The target was a bacterial addiction module toxin of the HicA family.

Target sequence: MPKLPHLSGAAVVKALEKLGFVKVRQSGSHVIMRRGSKGCVVPMHGEVKVGTLAGLLRQADISPDEFIAVL

Starting antibody Fv, with VH and VL each numbered sequentially: VH: QVQLQQSGPRLVRPSQTLSLTCAISGDSVSGRVYYWNWIRQSPSRGLEWLGYTWLASSQKNDYAVSVKSRITVNPDTSRNQFTLQLNSVTPEDTALYYCARRAIGGPLEYWGQGTLVTVSS VL: QSALTQPASVSGSPGQSITISCTGTSSDGGRLDQVSWYQQHPDKAPKVLLYYDSKRASGVSSRFSGSKSGNTASLTISGLQAEDQADYHCSSFLNFRRIVFGGGTKLTVL

A model of the two together, with the target as the first chain:
């Protein structure tokens, strides 16, 4: 299992957009992303903790390898 | 430009292994953003996705449930190609076989020319 | 049986618009997710027209458009031309990695 990098919320959103996710709305400091029946919530912090990133990728049904490939 | 060139035998006997090769030009089989797929087409079942290989941090594969027990797709980085092996074939495996490249999150964008494989005695 | 249902054939006259449907089942993997459409002329490999439900692939005419509502996707071809006579296939993802196709639709241009 590859190590997830330390990224800003904005960088996470950009990577998810390359994977076909779209922004549905922003609620405060969080961006809600969807792709088909799957979705996740991205905190728009300067750095998203690796555990938080792993969790949101699991919600989105995106593997760490797939995410890292599009960075 | 990316091109996929297929090769392999056109006749295979029942119970044997069907083996096909897809050579890649204009791209690399080891590129981390691409799944390298096999698809087949028959009059009775139409297009049928069979599976892929993907070279991430390690080789990753996924296969259609219908063939999962019999199929293997492998990359060959030294020859810049990938292969299909389908074991224990029957006449129901007769089809036109395609290889195709898919970007992560995208469609099957580039296709090989197709190889008609007949399985019969 | 295909996991996605398409009409077996559709016909239209030059200049008309036609629509081809693609419907998922309610079973496992039957819900549509990121639909793509492929055009296939005789003796040729399929060519992608649309993906992400409605996004046109590079170089594809704006006469081709796609939509999805509920569990049905549609490909619309406006200004029908003789060269549009082909087979059309829809596809969906089962779990972002596995792909299922519809049974295909033969379009005849009168």
């Amino acid at each position: 299992m590859p190590k997830l990098p330390h990224l800003s919320g904005a960088a996470v959103v950009k990577a998810l957009e390359k994977l076909g996710f779209v922004k549905v709305r922003q609620s405060g400091s969080h961006v809600i992303m969807r792709r088909g029946s799957k979705g996740c919530v991205v905190p728009m912090h300067g750095e998203v903790k690796v555990g938080t990133l792993a969790g949101l990728l699991r919600q989105a049904d995106i593997s760490p390898d797939e995410f890292i490939a599009v960075l | 430009q990316v091109q996929l060139q297929q090769s392999g035998p056109r006749l295979v006997r029942p119970s044997q292994t069907l083996s096909l090769t897809c050579a890649i030009s204009g791209d690399s089989v080891s590129g981390r953003v691409y799944y390298w797929n096999w698809i087949r087409q028959s009059p009775s079942r139409g297009l049928e996705w069979l599976g892929y290989t993907w070279l991430a941090s390690s080789q990753k594969n996924d296969y259609a449930v219908s063939v999962k027990s019999r199929i293997t797709v492998n990359p060959d980085t030294s020859r810049n190609q990938f292969t299909l092996q389908l074991n224990s074939v029957t006449p129901e495996d007769t089809a036109l076989y395609y290889c195709a490249r898919r970007a992560i999150g995208g469609p099957l964008e580039y296709w090989g020319q197709g190889t008609l494989v007949t399985v019969s005695s | 049986q295909s996991a996605l249902t398409q009409p077996a054939s559709v016909s239209g006259s030059p200049g008309q618009s036609i629509t081809i449907s693609c419907t998922g089942t309610s079973s496992d993997g039957g819900r549509l997710d990121q639909v793509s459409w492929y055009q296939q002329h005789p003796d040729k490999a399929p060519k992608v027209l649309l993906y992400y439900d409605s996004k046109r692939a590079s170089g594809v005419s704006s006469r081709f458009s796609g939509s999805k509502s509920g569990n049905t996707a549609s490909l619309t071809i406006s200004g029908l031309q003789a060269e549009d006579q082909a087979d059309y296939h829809c596809s969906s993802f089962l779990n972002f990695r596995r792909i299922v196709f519809g049974g295909g639709t033969k379009l005849t241009v009168l």

Every structure and binding outcome here was computed, and none was measured.

With VL F96M, predicted binding went up. The original phenylalanine in CDR-L3 rested against target R35. Methionine kept that contact, added a backbone hydrogen bond to it, and also reached target F21, K38, D61 and I62. Its flexible chain probably followed this surface better than a rigid ring, although VH Y35 and VH I104 lost their contacts with target E66. This variant became the current lead.

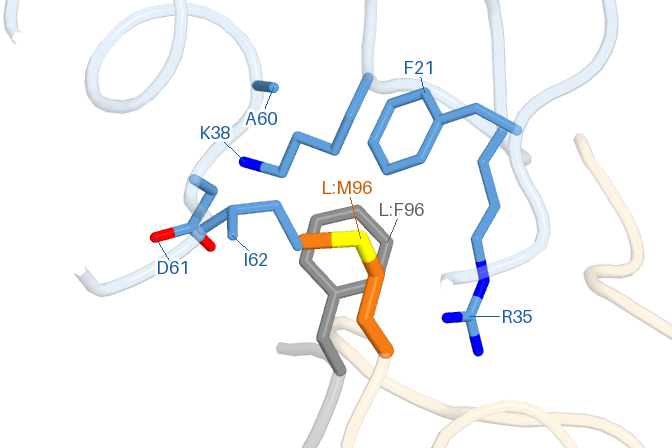
VL F96M beside target F21, R35, K38, D61 and I62, with the old side chain gray, the new one orange and target residues blue. In every panel, a dashed line is a polar contact in that particular model; only those that persist from model to model count as bonds in the text.

Carrying VH A56Y + VH G105Y + VL D33E, the antibody was predicted to bind far more loosely than the current lead. Both tyrosines found partners: VH Y56 lay against target D65, I68 and A69, and VH Y105 against target L19, R35 and E66. However, the pose shifted, and VL E33 only grazed target S37, giving up the aspartate's salt bridge to target R35. Added bulk or the broken bridge could have been responsible, and the replacements were dropped.

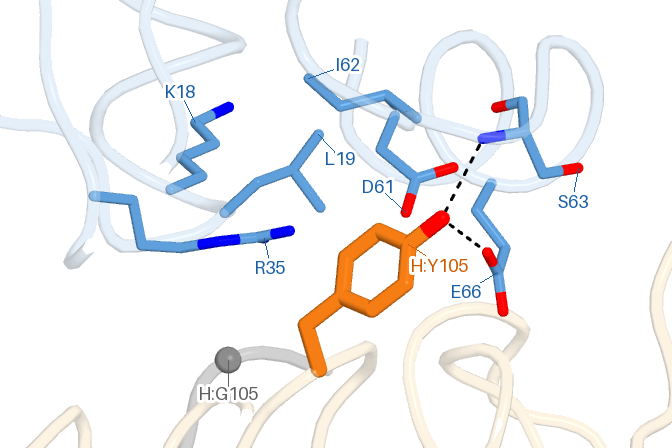
VH G105Y among target K18, L19, R35, D61 and E66.

The computed verdict on VH V33L was neutral for binding. Valine in CDR-H1 sat against target A69, whereas leucine only brushed target A69 and V70. Elsewhere, VH contacts with target E66 returned while the VL D33 salt bridge disappeared, so gains and losses may have cancelled. The current lead kept its valine.

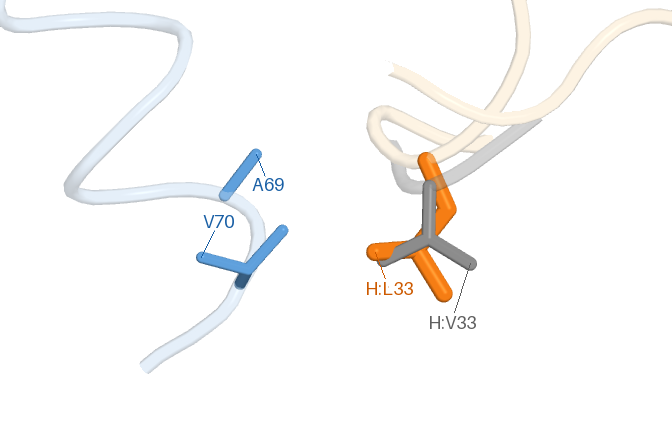
VH V33L next to target A69 and V70.

The VL D33Q variant was modelled as a badly impaired binder. Glutamine in CDR-L1 still touched target R35, but its neutral amide could not replace the aspartate's salt bridge. Backbone hydrogen bonds from VH S57 to target D65 and from VL M96 to target R35 went too. This suggested that the target arginine favored a negative partner, and the aspartate stayed.

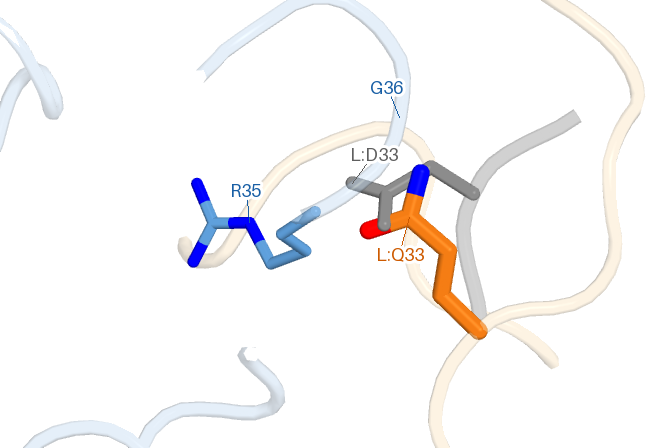
VL D33Q beside target R35 and G36.

The VH G31S + VH A103R + VL F93D mutant was expected to bind more avidly than the current lead. In CDR-L3, VL D93 formed a salt bridge with target R35, which the phenylalanine had hardly reached. In CDR-H3, VH R103 hydrogen-bonded to the backbone of target K18, where alanine had made no lasting contact. Neither residue at VH position 31 engaged the target steadily.

The pose shifted, and VL D33 left target R35 for target G36 and S37. The new polar contacts plausibly helped, though no single replacement could take the credit. All three were carried forward.

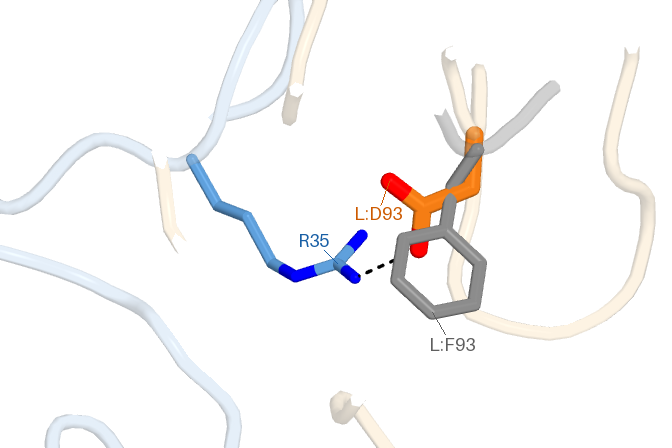
VL F93D next to target R35.

The VL D33L variant's predicted grip was looser than before. Leucine still lay against target G36 and S37, but it lost the aspartate's hydrogen bonds to that serine's backbone and side chain. VL R97 also lost its hydrogen bond to the backbone of target D61. The target loop around S37 seemed to need a polar partner, and leucine was not kept.

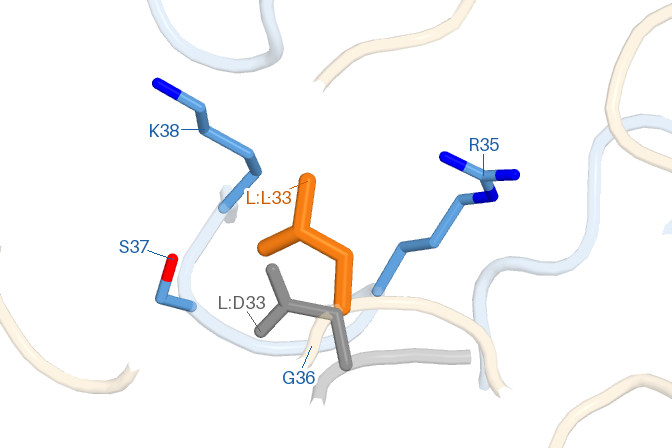
VL D33L along target R35, G36, S37 and K38.

With VH V33L + VH Y35K + VL M96Y, predicted binding fell sharply. VL Y96 retained methionine's contacts with target R35 and E66 but lost the hydrophobic ones with target L19 and I62. VH K35 traded tyrosine's hydrogen bond to target E66 for a salt bridge, and VH L33 only skimmed target A69. Since VH V33L alone had been neutral earlier, suspicion fell on the other two replacements. The current lead stood.

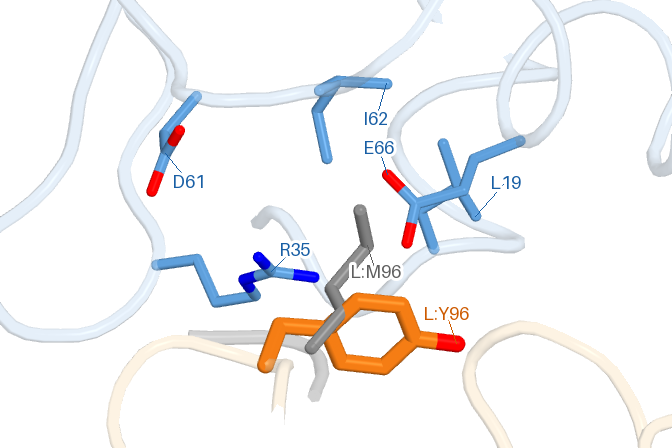
VL M96Y among target L19, R35, D61, I62 and E66.

As for VL Q34V, this antibody was predicted to bind more tightly. Glutamine in CDR-L1 had hydrogen-bonded to the backbone of target G20 and leaned on target R35. Valine kept only the latter contact, and VL M96 lost touch with target I62, so the contacts did not explain the gain. A compact side chain may simply have been easier to accommodate. Valine joined the current lead.

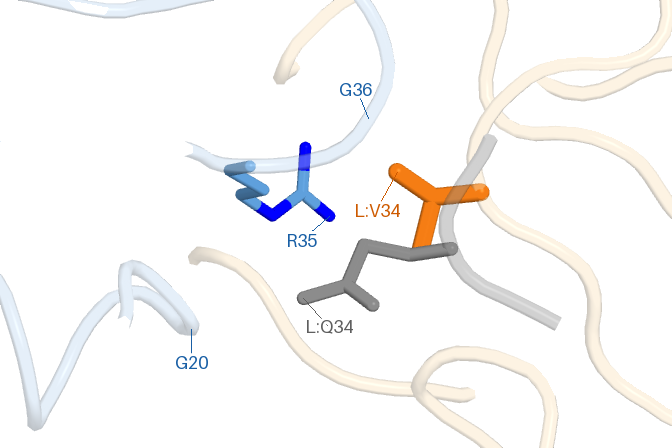
VL Q34V near target G20, R35 and G36.

The VH S31N replacement was computed to be neutral for binding. Neither serine nor asparagine at this CDR-H1 position made a persistent target contact, which probably explained the indifference. Serine stayed.

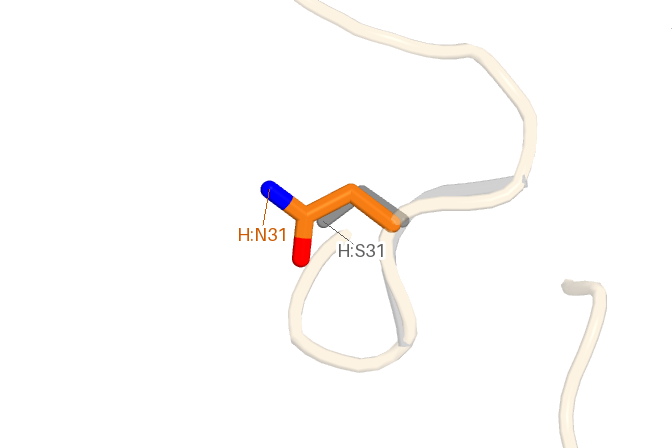
VH S31N, with no target residue close enough to be drawn.

The VH V33I variant was modelled as an equivalent binder. Isoleucine met target A69 just as valine had, and its extra carbon found no new partner. The current lead was unchanged.

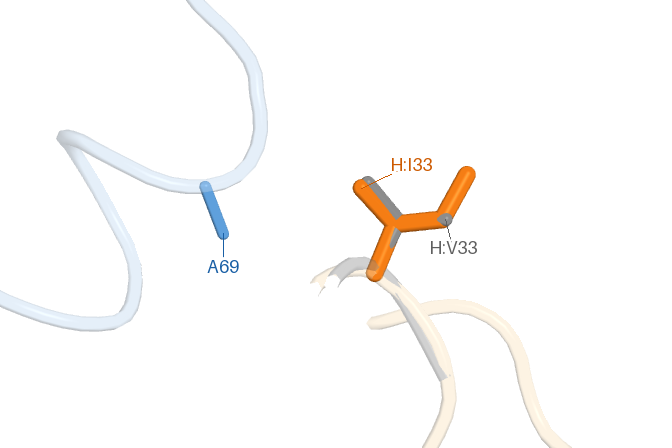
VH V33I beside target A69.

The VL D33L mutant, now made alongside VL V34, was expected to bind less avidly than the current lead. Leucine touched target S37 but again gave up the hydrogen bonds to it, and this time lost target G36 as well. The same result in a second background strengthened the case for aspartate's polar contacts, and aspartate was retained.

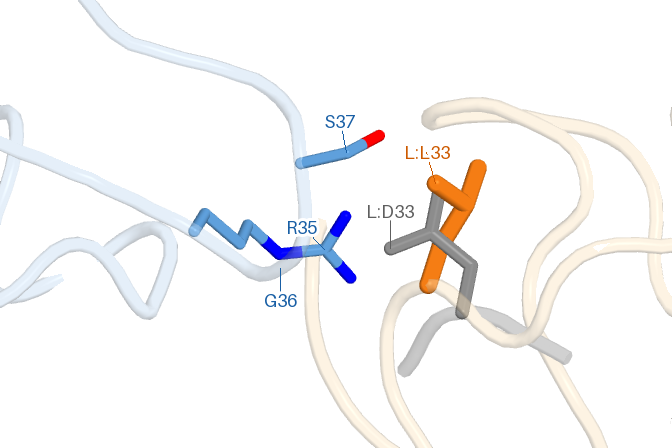
VL D33L near target R35, G36 and S37.

The predicted grip of VH K60N + VL V34K + VL R97H was far looser than before. The variant could not be placed reliably on the target, so its new contacts were unknown. In the current lead, VH K60 formed a salt bridge with target D65, and VL R97 paired with target D61 and E66. Removing positive charge from this acidic patch could have hurt, as could putting a lysine near target R35. None of the replacements was kept.

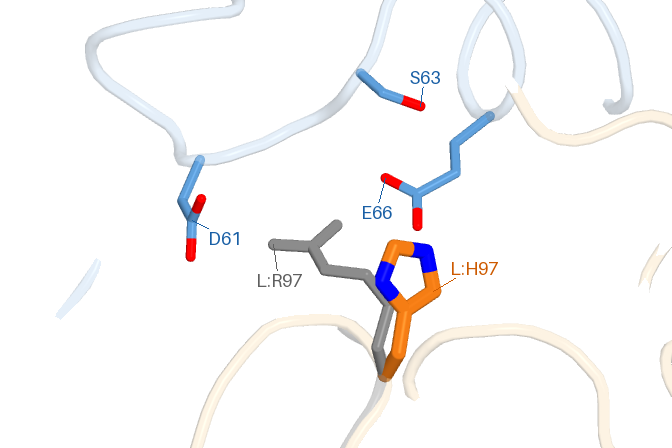
VL R97H, laid onto the earlier design's pose, with target D61, S63 and E66.

With VH K60H + VL Y52F + VL D93F, predicted binding went down. VL F52 in CDR-L2 covered target G20 as tyrosine had. The other replacements each reduced a salt bridge to a glancing contact, VH H60 with target D65 and VL F93 with target R35. Those lost charge pairs were the likelier cause, though their effects could not be separated. The variant was set aside.

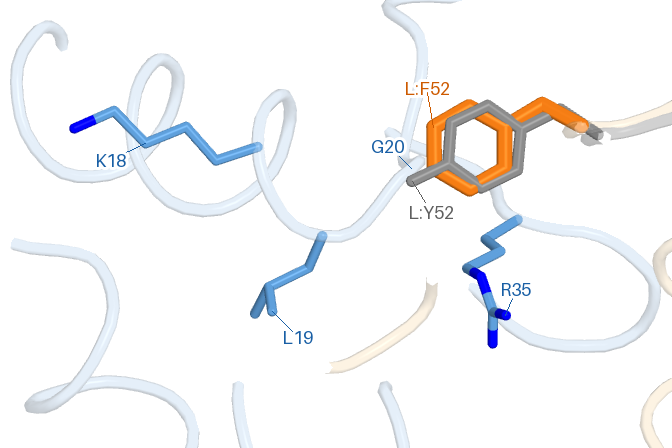
VL Y52F beside target K18, L19, G20 and R35.

Given VH I104R, the antibody was predicted to bind far more loosely. Arginine in CDR-H3 preserved isoleucine's packing against target L19 and E66, adding a salt bridge to the latter and a hydrogen bond to the backbone of target D61. Other contacts rearranged: VH R32 replaced VH K60 as the salt-bridge partner of target D65, and VH V33 left target A69. The contacts alone did not account for so large a drop, but burying a long, charged group beside target L19 may have been costly. Isoleucine stayed.

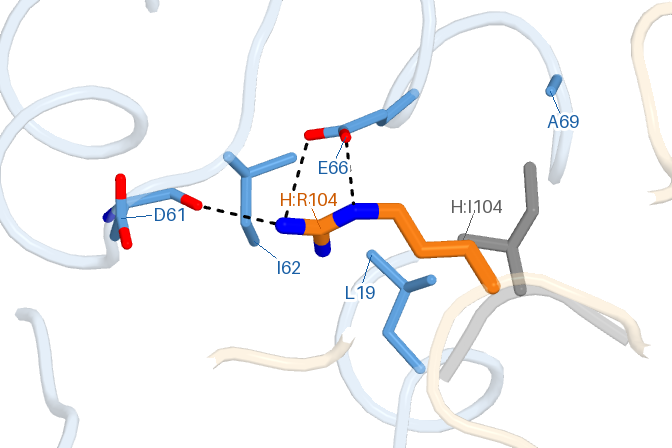
VH I104R among target L19, D61, I62, E66 and A69.

The computed verdict on VH V33L, retried in the current lead, was neutral for binding. Leucine settled against target V70 instead of A69, apparently exchanging one small hydrophobic contact for another of similar worth. It was not adopted.

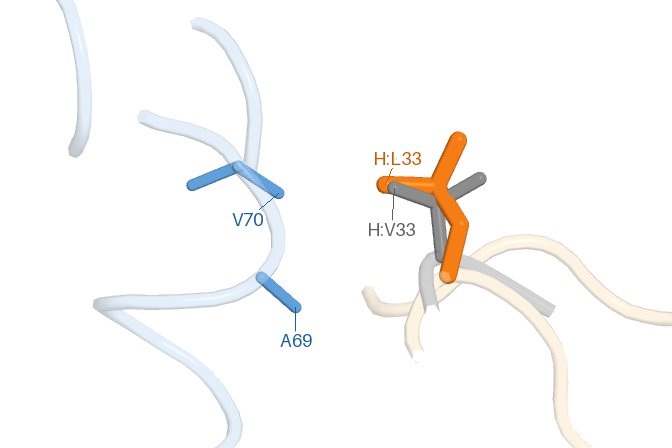
VH V33L alongside target A69 and V70.

The VL D93E + VL N95T + VL M96F variant was modelled as an equivalent binder. VL E93 preserved the salt bridge to target R35, while VL T95, like the asparagine before it, only brushed the target. VL F96 added target I62 and E66 to methionine's contacts with target L19 and R35, but VH V33 lost target A69. Methionine's earlier advantage therefore seemed to depend on its surroundings. The current lead stood.

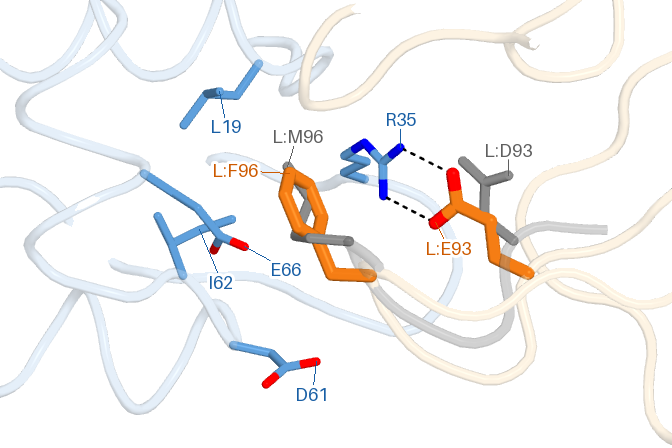
VL M96F + VL D93E near target L19, R35, D61, I62 and E66.

The VH S57R mutant was expected to bind about as well as the current lead. In CDR-H2, serine's hydrogen bond to target D65 became a salt bridge, and arginine also reached target M1 and P2. The cost of ordering a long side chain may have offset these additions, and serine was kept.

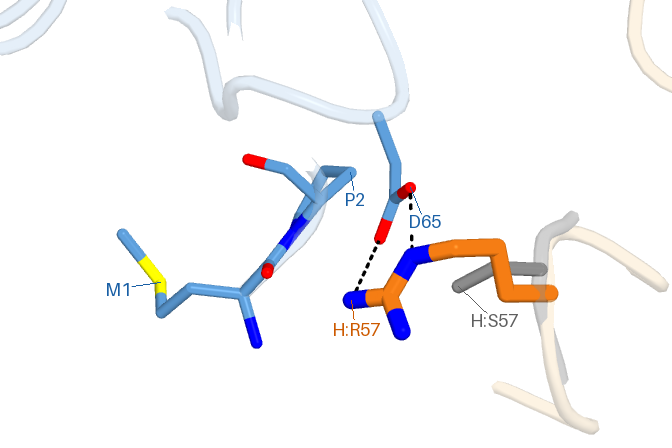
VH S57R beside target M1, P2 and D65.

The best design overall carried VH G31S + VH A103R + VL Q34V + VL F93D + VL F96M. It was predicted to bind far better than the start, with a confidently modelled interface.

Final sequence: VH: QVQLQQSGPRLVRPSQTLSLTCAISGDSVSSRVYYWNWIRQSPSRGLEWLGYTWLASSQKNDYAVSVKSRITVNPDTSRNQFTLQLNSVTPEDTALYYCARRRIGGPLEYWGQGTLVTVSS VL: QSALTQPASVSGSPGQSITISCTGTSSDGGRLDVVSWYQQHPDKAPKVLLYYDSKRASGVSSRFSGSKSGNTASLTISGLQAEDQADYHCSSDLNMRRIVFGGGTKLTVL

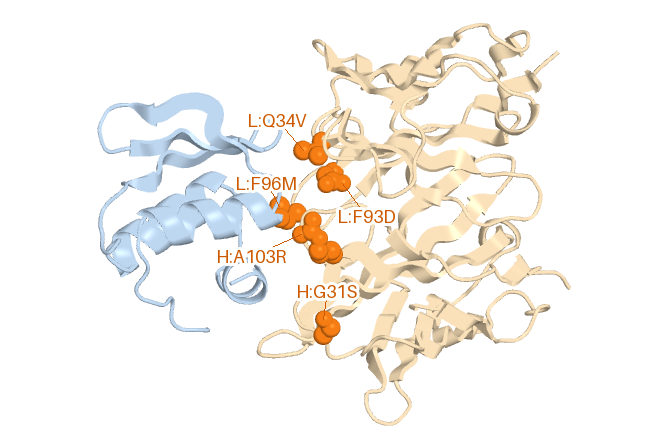
The whole final complex, with the target pale blue, the binder pale orange and side chains that differ from the start shown as orange spheres.

Taken together, the predictions favored surrounding target R35 with an acid at VL position 93, a compact valine at VL position 34 and a hydrophobic residue at VL position 96. Methionine suited that last site, with phenylalanine tolerated in one combination. Nearby, VL position 33 did best as aspartate, which hydrogen-bonded to target S37.

Against the acidic patch of target D61, D65 and E66, the favored design placed positive VH K60 and VL R97, supported by hydrogen bonds from VH Y35 and VH S57 and packing from VH W54. Hydrophobic VH I104 covered target L19, and VH R103 reached the backbone of target K18. VH positions 31, 33 and 57 tolerated the alternatives tried.

The predictions disfavored neutral replacements for VL D33 and arginine at VH position 104. They also went against combinations that stripped out salt bridges, put bulky rings at VH positions 56 and 105, or paired VH K35 with VL Y96. Extra contacts alone were a poor guide to predicted binding, and matching each side chain's charge and size to its patch of the target appeared to matter more.